User: How does an antibody grip a surface where lysines and arginine crowd together beside exposed hydrophobic side chains? The target is a YafQ family toxin from a type II toxin-antitoxin system of Parasutterella.

Target sequence: MKVKISPSFKKDLKKARKSGRSIGHLEEVINQIQNGCLDPKWKDHPLVGHWVPHRELHLASDFLLVYRIEAGAIVLSRLGSHSELFNKVKR

Starting Fv: VH: QVQLVQSGAEVKKPGASVKVSCKGSGYTFTDDYIHWVRQAPGQRLEWIGEIDPDDGTTYYNQKFKGRVTLTVDISASTAYMELSSLRSEDTAVYYCARGTFDDNGLLTLDVWGQGTLVTVSS VL: DVVMTQSPLSLPVTPGEPASISCRSSQSLVNRFGFTDLNWYLQKPGQSPQLLIYGASNRFSGVPDRFSGSGSGTDFTLKISRVEAEDVGVYYCMQNRQRTATFGQGTKVEIK

Co-folded model of the target and the binder:
Amino acid sequence: MKVKISPSFKKDLKKARKSGRSIGHLEEVINQIQNGCLDPKWKDHPLVGHWVPHRELHLASDFLLVYRIEAGAIVLSRLGSHSELFNKVKR
Amino acid sequence: QVQLVQSGAEVKKPGASVKVSCKGSGYTFTDDYIHWVRQAPGQRLEWIGEIDPDDGTTYYNQKFKGRVTLTVDISASTAYMELSSLRSEDTAVYYCARGTFDDNGLLTLDVWGQGTLVTVSS
Amino acid sequence: DVVMTQSPLSLPVTPGEPASISCRSSQSLVNRFGFTDLNWYLQKPGQSPQLLIYGASNRFSGVPDRFSGSGSGTDFTLKISRVEAEDVGVYYCMQNRQRTATFGQGTKVEIK
């Protein structure tokens, strides 16, 4: 299964690096998705609404991966905190 | 094809400044970092700093902080390195390089410019 | 700054024979998640550096499989299984575990 990263994901990676966030679990999670053996500890689940068919999982406390499976490829779409990705913080 | 093309060789006197350009093509210029590295004759490569063209954010090797300024012109897909208060020991070839993330999120310098010789002599 | 130390600094080789270059760092390049921020570059005569190996052991696109990288922690090795004439030049290891990247002294590989 191929891995594709989007321009938005590259921008999210730059931001994570600038903030000192570790991306170390990303490789582990990608390998598990490719092998069909994703550990439940990552809390992987489908997203709803305009995010369909994306999925979300937790790389660490308040550090999320948003991805989708498309035509046999893993497409990495977004990376960041819940507030950075979903804009629910300010009512 | 991804390319970085640098400005031509420069000869400067001590105390002057030099500004080297680095034009990127074949990719989206704001997607990736531009790094600067120099090599004095017979010496190892020495990292100078990086700039994110998307927002202009920089990070400098402390050795050069205060003398180096990195900038970009997004509309021209061009990065610039300016080094001031030049000394004879600043004589080197100056390279720009593209800093990008691979599929595993590792940052690499995958494409390099041809280099710009800066000679500082009295 | 992380100090990078290469050996040997000069490596004359016979074409068709193997070559091995060692690189040591003054501190671990492995993060707490197992990623290694160690890269290898080749600078051929009169050229700019080119990426060979990243993450200690991953060959960059288009790099021949006669090049291999290994090691972890503070000790790393680049191997060329059979040296070809086009492989001459100076080989550098580089770390970017810290944001200020640092390079080794270089190993000059030349045909004897």
């Amino acid at each position: 299964m191929k891995v594709k990263i989007s321009p938005s994901f590259k921008k999210d990676l730059k931001k994570a690096r600038k903030s000192g966030r570790s991306i170390g679990h990303l490789e582990e999670v990608i390998n598990q998705i490719q092998n069909g053996c994703l550990d439940p500890k990552w809390k992987d689940h489908p997203l709803v609404g305009h995010w369909v068919p994306h999925r979300e999982l937790h790389l660490a406390s308040d550090f999320l991966l948003v991805y989708r499976i498309e035509a046999g490829a893993i497409v990495l779409s977004r990376l960041g905190s819940h507030s950075e990705l979903f804009n629910k913080v300010k009512r | 094809q991804v390319q970085l093309v640098q400005s031509g060789a420069e000869v400067k006197k001590p105390g002057a400044s030099v500004k080297v350009s680095c034009k990127g093509s074949g990719y989206t210029f704001t997607d990736d970092y531009i790094h600067w590295v120099r090599q004095a004759p017979g010496q190892r490569l020495e990292w100078i700093g990086e700039i994110d063209p998307d927002d202009g954010t920089t990070y400098y090797n402390q050795k050069f902080k205060g003398r180096v300024t990195l900038t970009v012109d997004i509309s021209a897909s061009t990065a610039y390195m300016e080094l001031s208060s030049l000394r004879s020991e600043d004589t080197a070839v100056y390279y720009c390089a593209r800093g990008t993330f691979d599929d595993n999120g590792l940052l690499t310098l995958d494409v390099w410019g041809q280099g710009t010789l800066v000679t500082v002599s009295s | 700054d992380v100090v990078m130390t290469q050996s040997p600094l000069s490596l004359p080789v016979t074409p068709g024979e193997p070559a091995s270059i060692s690189c040591r760092s003054s501190q671990s390049l492995v993060n707490r998640f197992g990623f290694t921020d160690l890269n290898w570059y080749l600078q051929k005569p009169g050229q700019s550096p080119q990426l060979l190996i990243y993450g200690a052991s991953n060959r960059f696109s288009g790099v021949p499989d006669r090049f291999s990288g290994s090691g972890s922690g503070t000790d790393f090795t680049l191997k060329i299984s059979r040296v070809e004439a086009e492989d001459v030049g100076v080989y550098y290891c580089m770390q970017n575990r810290q944001r200020t990247a640092t390079f080794g002294q270089g190993t000059k590989v030349e045909i004897k």

Advisor: It has to accommodate the charges while covering the hydrocarbon around them. All structures and binding outcomes here are computed, with no experimental measurements behind them. HC and LC mark the antibody's heavy and light chains, each numbered sequentially.

In the starting model, HC D32 pairs with target K10, HC E50 with target R17, HC D52 with target K14 and K18, and HC D55 with target K18. LC F33 and F35 cover the target's stretch from S22 to E27.

User: HC F101, in CDR-H3, rests against target L13 and K14. What does HC F101Y do?

Advisor: It brings a large predicted loss, so the starting design remains the incumbent. The mutant cannot be placed reliably on the target. The added hydroxyl may be awkward to accommodate in this version of the loop.

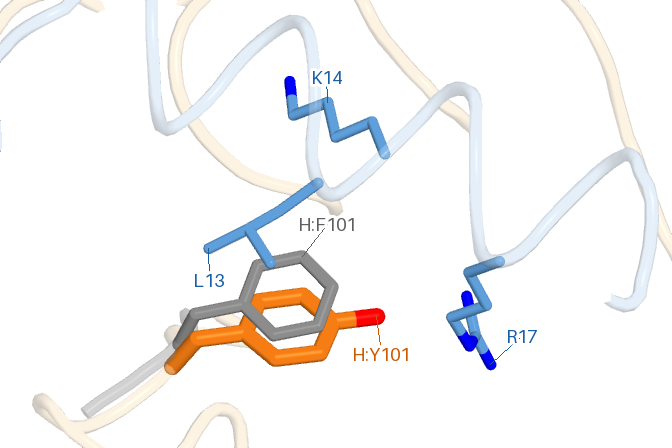
HC F101Y is overlaid on the earlier pose, with the old side chain gray, the new one orange, and target L13, K14 and R17 blue. In every panel, a dashed line is a polar contact in that particular model; only those that persist from model to model count as bonds in the text.

User: What about HC T57E + HC T100N? HC T57 lies against target K18, and HC T100 grazes target K10.

Advisor: This mutant comes out ahead in the prediction and becomes the incumbent. HC E57 still lies against target K18, while HC N100 hydrogen-bonds to target K10. HC Y33, HC D103 and LC F35 gain contact with target K18, V3 and I23, respectively. Both an acid and an amide plausibly suit this basic helix, but their contributions cannot be separated.

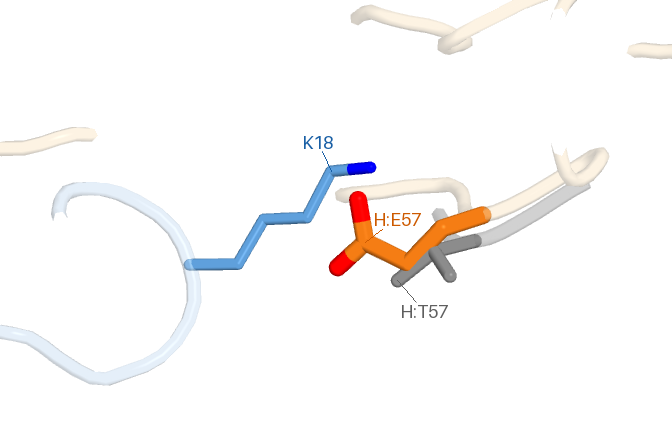
HC T57E is shown beside target K18.

User: LC R32, in CDR-L1, has no consistent target contact. How does LC R32Q fare?

Advisor: The prediction is essentially unchanged, and the incumbent stays. LC Q32 forms a hydrogen bond between its backbone and that of target G24, but HC Y33 loses target K18 and HC F101 loses target K14. These changes may cancel.

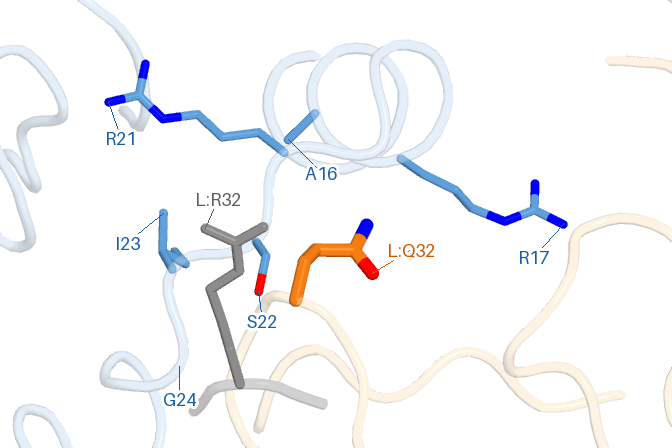
LC R32Q is shown near target S22, I23 and G24, with the old binder overlaid on the new pose.

User: And HC D52N + LC F33K? HC D52 bridges target K14 and K18, while LC F33 covers target S22, G24 and H25.

Advisor: The pair falls far behind in the prediction and is dropped. No dependable complex emerges. Removing an acid and adding a lysine probably works against such a positive surface, although losing the ring could also matter.

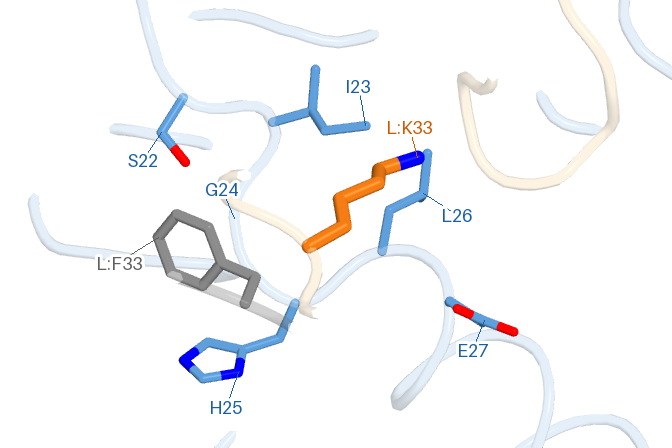
LC F33K is overlaid on the earlier pose near target S22, G24 and H25.

User: HC D102, in CDR-H3, only brushes target I5. What happens with HC D102A?

Advisor: It gives a predicted gain and joins the incumbent. The alanine still only brushes target I5, while HC Y33 loses its hydrogen bond to target R17 and LC F33 leaves target S22. The contacts do not explain the gain. One possibility is that an unpaired carboxylate is costly near a hydrophobic side chain.

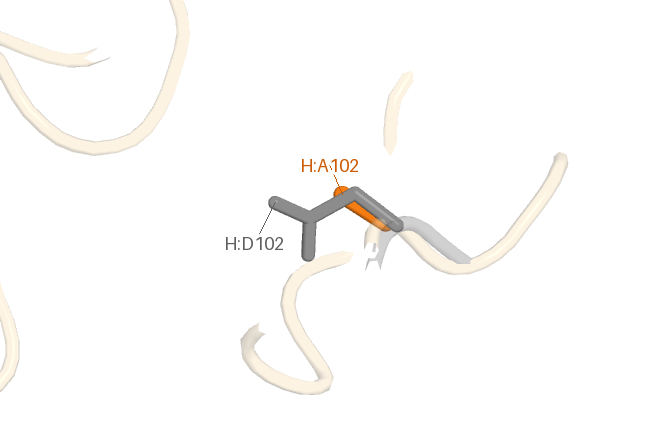
HC D102A is shown with no target residue close enough to draw.

User: LC N96, in CDR-L3, is just within reach of target R17. What does LC N96D change?

Advisor: It finishes level in the prediction and is not kept. LC D96 does form a salt bridge with target R17. That arginine already pairs with HC E50, so a second acid may only repay the cost of shedding its water.

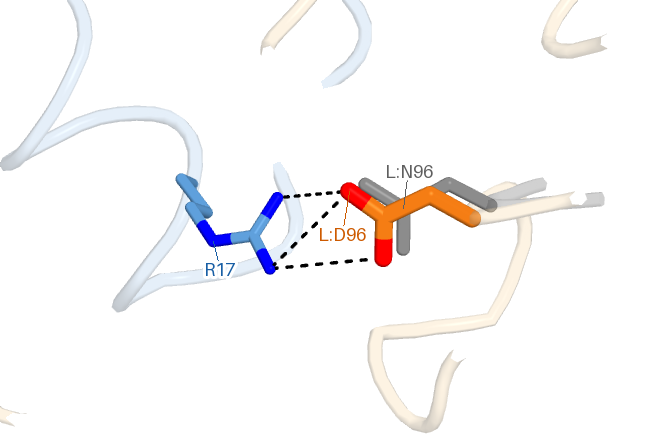
LC N96D is shown beside target R17.

User: How about HC T58A + LC F33L? HC T58 has no regular target partner, and LC F33 now touches target G24 and H25.

Advisor: The result is a predicted loss, and neither mutation is retained. HC A58 remains unengaged. LC L33 meets target I23 and L26, with backbone hydrogen bonds to target H25 and L26. Other bonds appear too, but HC Y33, HC D52 and LC F35 each lose some packing. The rearrangement may cost more than its new bonds return.

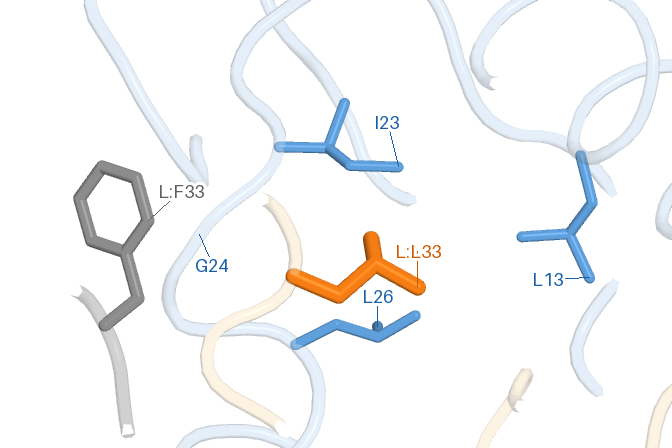
LC F33L is shown near target I23, G24 and L26, with the old binder overlaid on the new pose.

User: HC D52, in CDR-H2, pairs with both target K14 and K18. What is the effect of HC D52E?

Advisor: It comes out behind in the prediction, so aspartate stays. Glutamate keeps the packing and salt bridge with target K14 but loses both with target K18. Since the charge is the same, the shorter side chain probably positions its carboxylate better between the lysines.

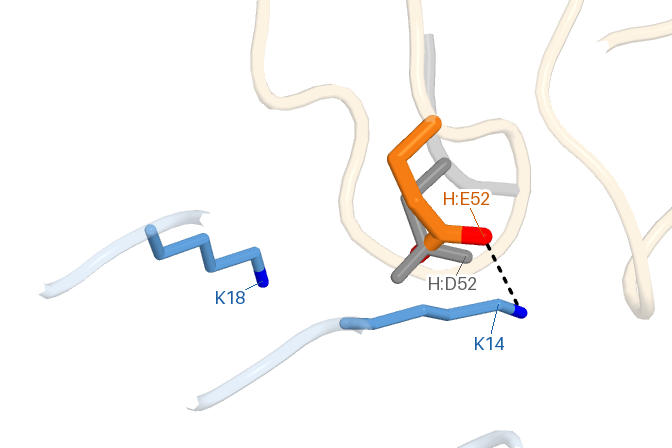
HC D52E is shown with target K14 and K18.

User: HC E50 forms a salt bridge with target R17, and HC D103 leans on target V3. What about HC E50Y + HC D103F?

Advisor: The predicted loss is large, and the incumbent stands. The pose is too uncertain to read contacts from. Removing the arginine's acidic partner is a plausible cause, but either new ring could also crowd the interface.

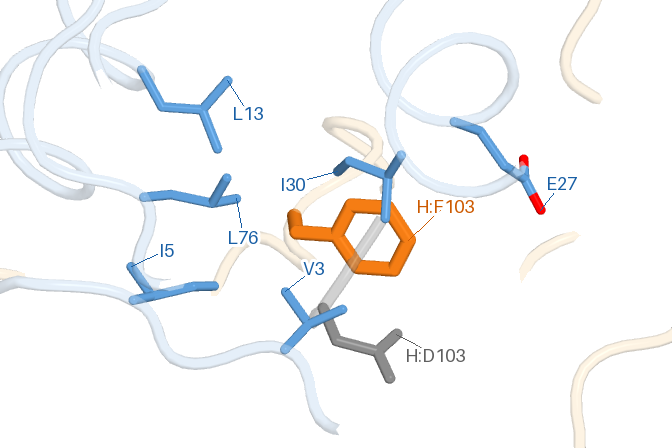
HC D103F is shown near target V3, I5 and I30.

User: What follows from HC D31Y + LC R99E? HC D31 bonds to target K14 through its backbone, while LC R99 touches target K18 and sits near the like charge of target R17.

Advisor: This mutant lands far behind in the prediction and is set aside, with no trustworthy pose. Reversing LC R99 might relieve repulsion, but it also places an acid near an already acidic binding site, and HC D31Y trades charge for bulk. Either could be responsible.

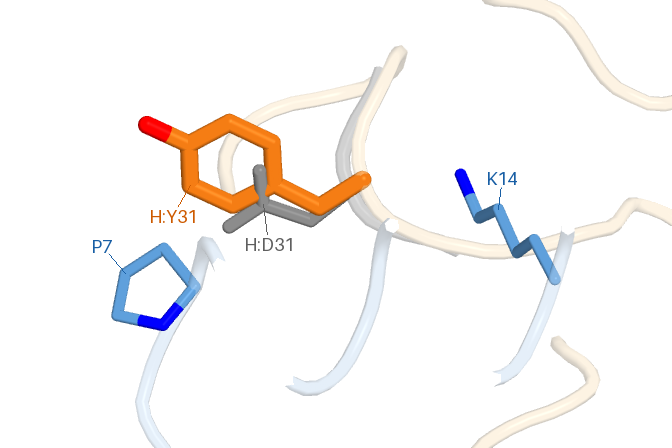
HC D31Y is overlaid on the earlier pose near target P7 and K14.

User: HC L106, in CDR-H3, makes no persistent target contact. How does HC L106V compare?

Advisor: It shows a predicted loss, and leucine stays. Valine makes no lasting contact either, yet HC Y33, HC D52 and LC F35 lose packing against target R17, K18 and I23, respectively. New contacts include a salt bridge from HC E57 to target K18. Branching next to the backbone may alter the loop's shape.

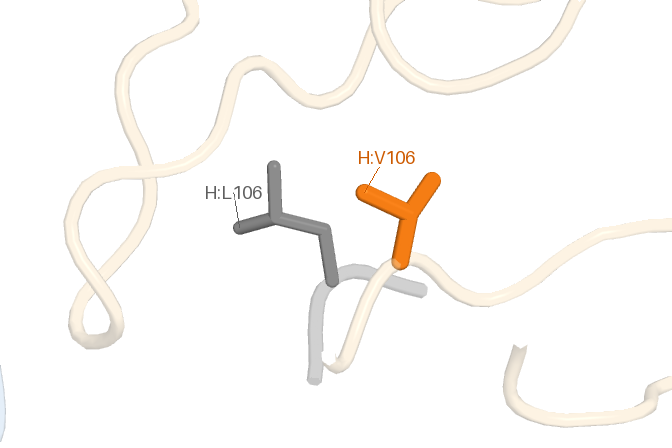
HC L106V is shown with no target residue within drawing range.

User: And HC L106G + LC F35Y? That leucine has no settled partner, while LC F35 spans target I23, G24 and E27.

Advisor: The prediction is about even, leaving the incumbent in place. HC G106 grazes target I23, LC Y35 keeps only target G24 and E27, and HC N104 gains a hydrogen bond to target E27. A large side chain at HC 106 thus seems dispensable, at least alongside this tyrosine.

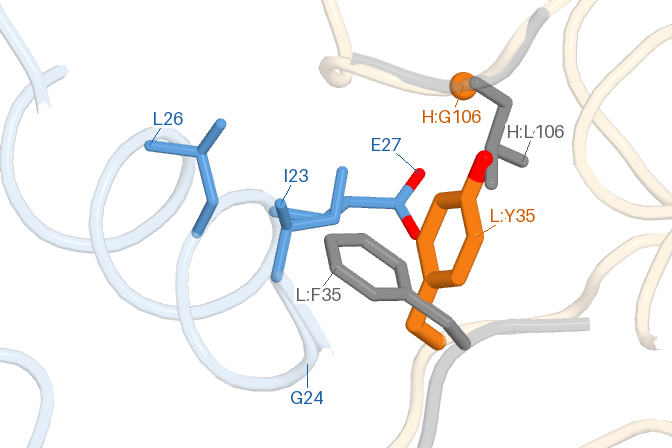
HC L106G + LC F35Y is shown with target I23, G24 and E27.

User: What does HC F101Y + HC A102M do? HC F101 sits against target L13 and K14, and HC A102 skims target I5.

Advisor: It roughly ties in the prediction and is not adopted. HC Y101 contacts target L13 and hydrogen-bonds to its backbone, but gives up target K14. HC M102 still only skims target I5. Tyrosine is tolerated here, unlike in the starting design, perhaps because of the methionine or the mutations already carried forward.

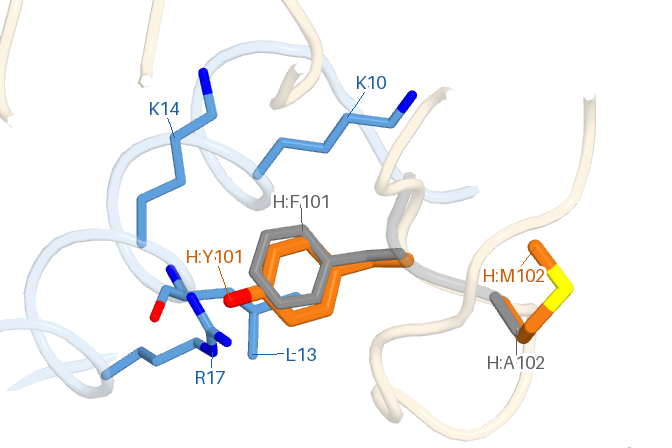
HC F101Y + HC A102M is shown with target K10, L13, K14 and R17.

User: HC L107 lies along target R17. What about HC L107F?

Advisor: The mutant trails the incumbent in the prediction and is dropped. The ring still meets target R17, which also gains packing from HC F101 and a hydrogen bond from HC Y33. These contacts leave the loss unexplained.

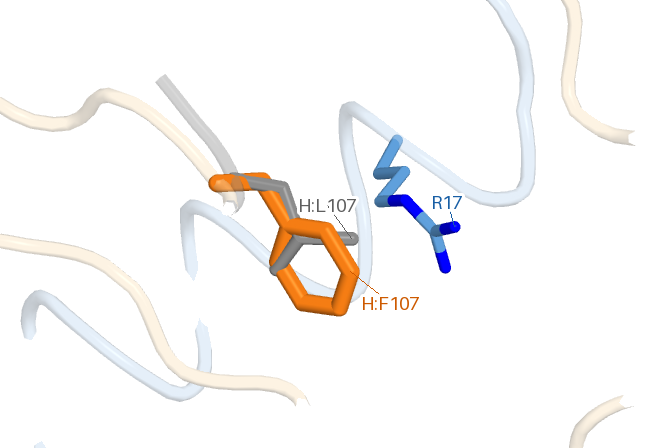
HC L107F is shown beside target R17.

User: LC R99 contacts target K18, close to the positive charge of target R17. How does LC R99K do?

Advisor: There is no clear predicted change, so arginine remains. Lysine has no stable target contact. HC E57 gains a salt bridge to target K18 and HC Y33 a hydrogen bond to target R17, while HC D52 loses packing on target K18. The direct contact from LC R99 appears replaceable.

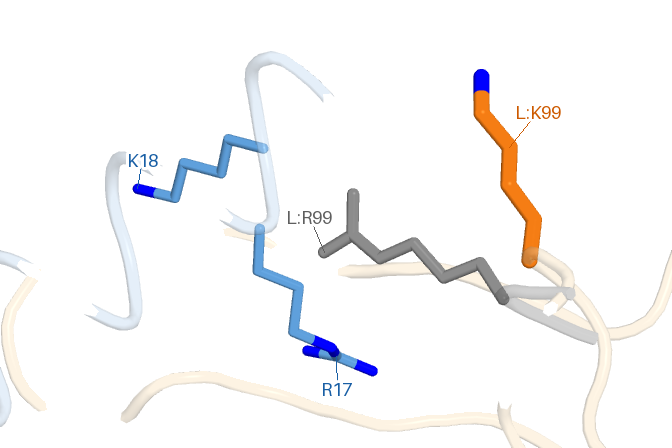
LC R99K is shown with target R17 and K18.

User: HC N104, in CDR-H3, rests on target E27. What happens with HC N104Y?

Advisor: A predicted loss follows, and asparagine is retained. Tyrosine reaches target V3 and I30 instead, while LC F35 loses target I23 and LC R99 shifts from target K18 to R17. Reaching that hydrophobic patch with a bulky ring may unsettle the light chain's fit.

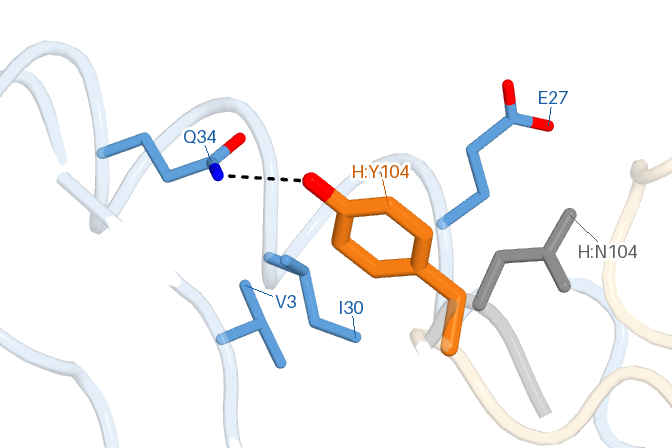
HC N104Y is shown with target V3, E27 and I30.

User: What about HC Y33G + LC N58S? HC Y33 lies across target K14, R17 and K18, and LC N58 lightly touches target E27.

Advisor: It comes out far behind in the prediction and is discarded. No convincing binding arrangement is found. Glycine removes a ring that covers the hydrocarbon stems of those basic residues, which is a likely cost, although the two mutations are not tested apart.

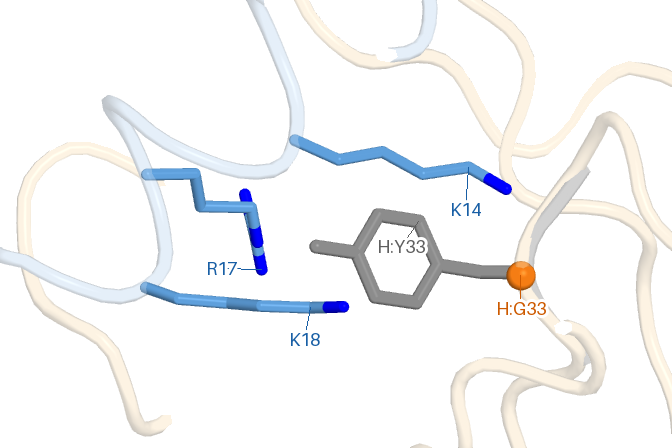
HC Y33G is overlaid on the earlier pose near target K14, R17 and K18.

User: LC F35, in CDR-L1, covers target I23, G24 and E27. What does LC F35V do?

Advisor: It yields a predicted gain and becomes the incumbent. Valine touches only target I23, and LC F33 regains target S22. A compact hydrophobic group may fit that isoleucine while letting the neighboring ring settle against the loop.

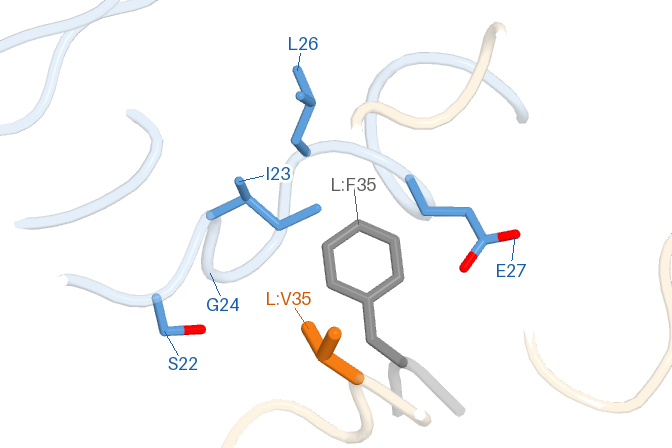
LC F35V is shown with target S22, I23, G24 and E27.

User: Which design ranks highest overall?

Advisor: The one carrying HC T57E + HC T100N + HC D102A + LC F35V. It comes out far ahead of the start in the prediction, with a confidently modelled interface.

Its sequence: VH: QVQLVQSGAEVKKPGASVKVSCKGSGYTFTDDYIHWVRQAPGQRLEWIGEIDPDDGETYYNQKFKGRVTLTVDISASTAYMELSSLRSEDTAVYYCARGNFADNGLLTLDVWGQGTLVTVSS VL: DVVMTQSPLSLPVTPGEPASISCRSSQSLVNRFGVTDLNWYLQKPGQSPQLLIYGASNRFSGVPDRFSGSGSGTDFTLKISRVEAEDVGVYYCMQNRQRTATFGQGTKVEIK

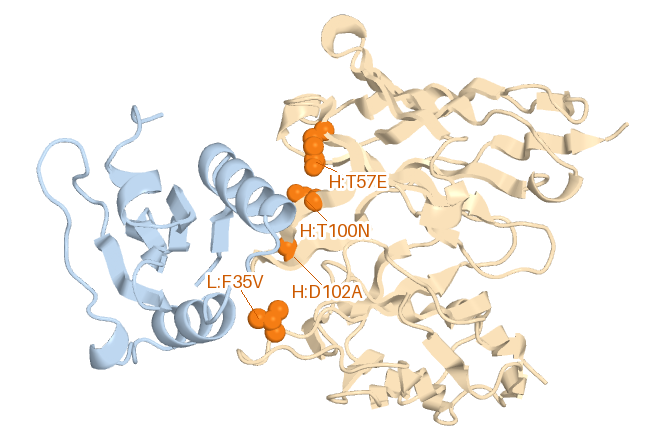
The whole complex is shown with the target pale blue, the binder pale orange, and side chains that differ from the start as orange spheres.

User: What does this target want from a binder?

Advisor: The predictions favor well-placed acids facing the basic helix: HC D32 at target K10, HC E50 at target R17, HC D55 at target K18, and the short HC D52 between target K14 and K18. HC E57 and N100 are favored as a pair. HC Y33 and F101 supply rings against that helix, with leucine preferred to phenylalanine at HC 107.

Beside the helix, they favor alanine over aspartate at HC 102, asparagine at HC 104 facing target E27, an aromatic LC F33 over the target's loop, and a compact LC V35 against target I23.

They argue against lengthening HC D52, valine at HC 106 and tyrosine at HC 104. Stripping the central acids or HC Y33 also looks risky, though that evidence comes from paired mutations. An extra salt bridge or hydrogen bond does not by itself ensure a predicted gain, particularly when existing packing is lost.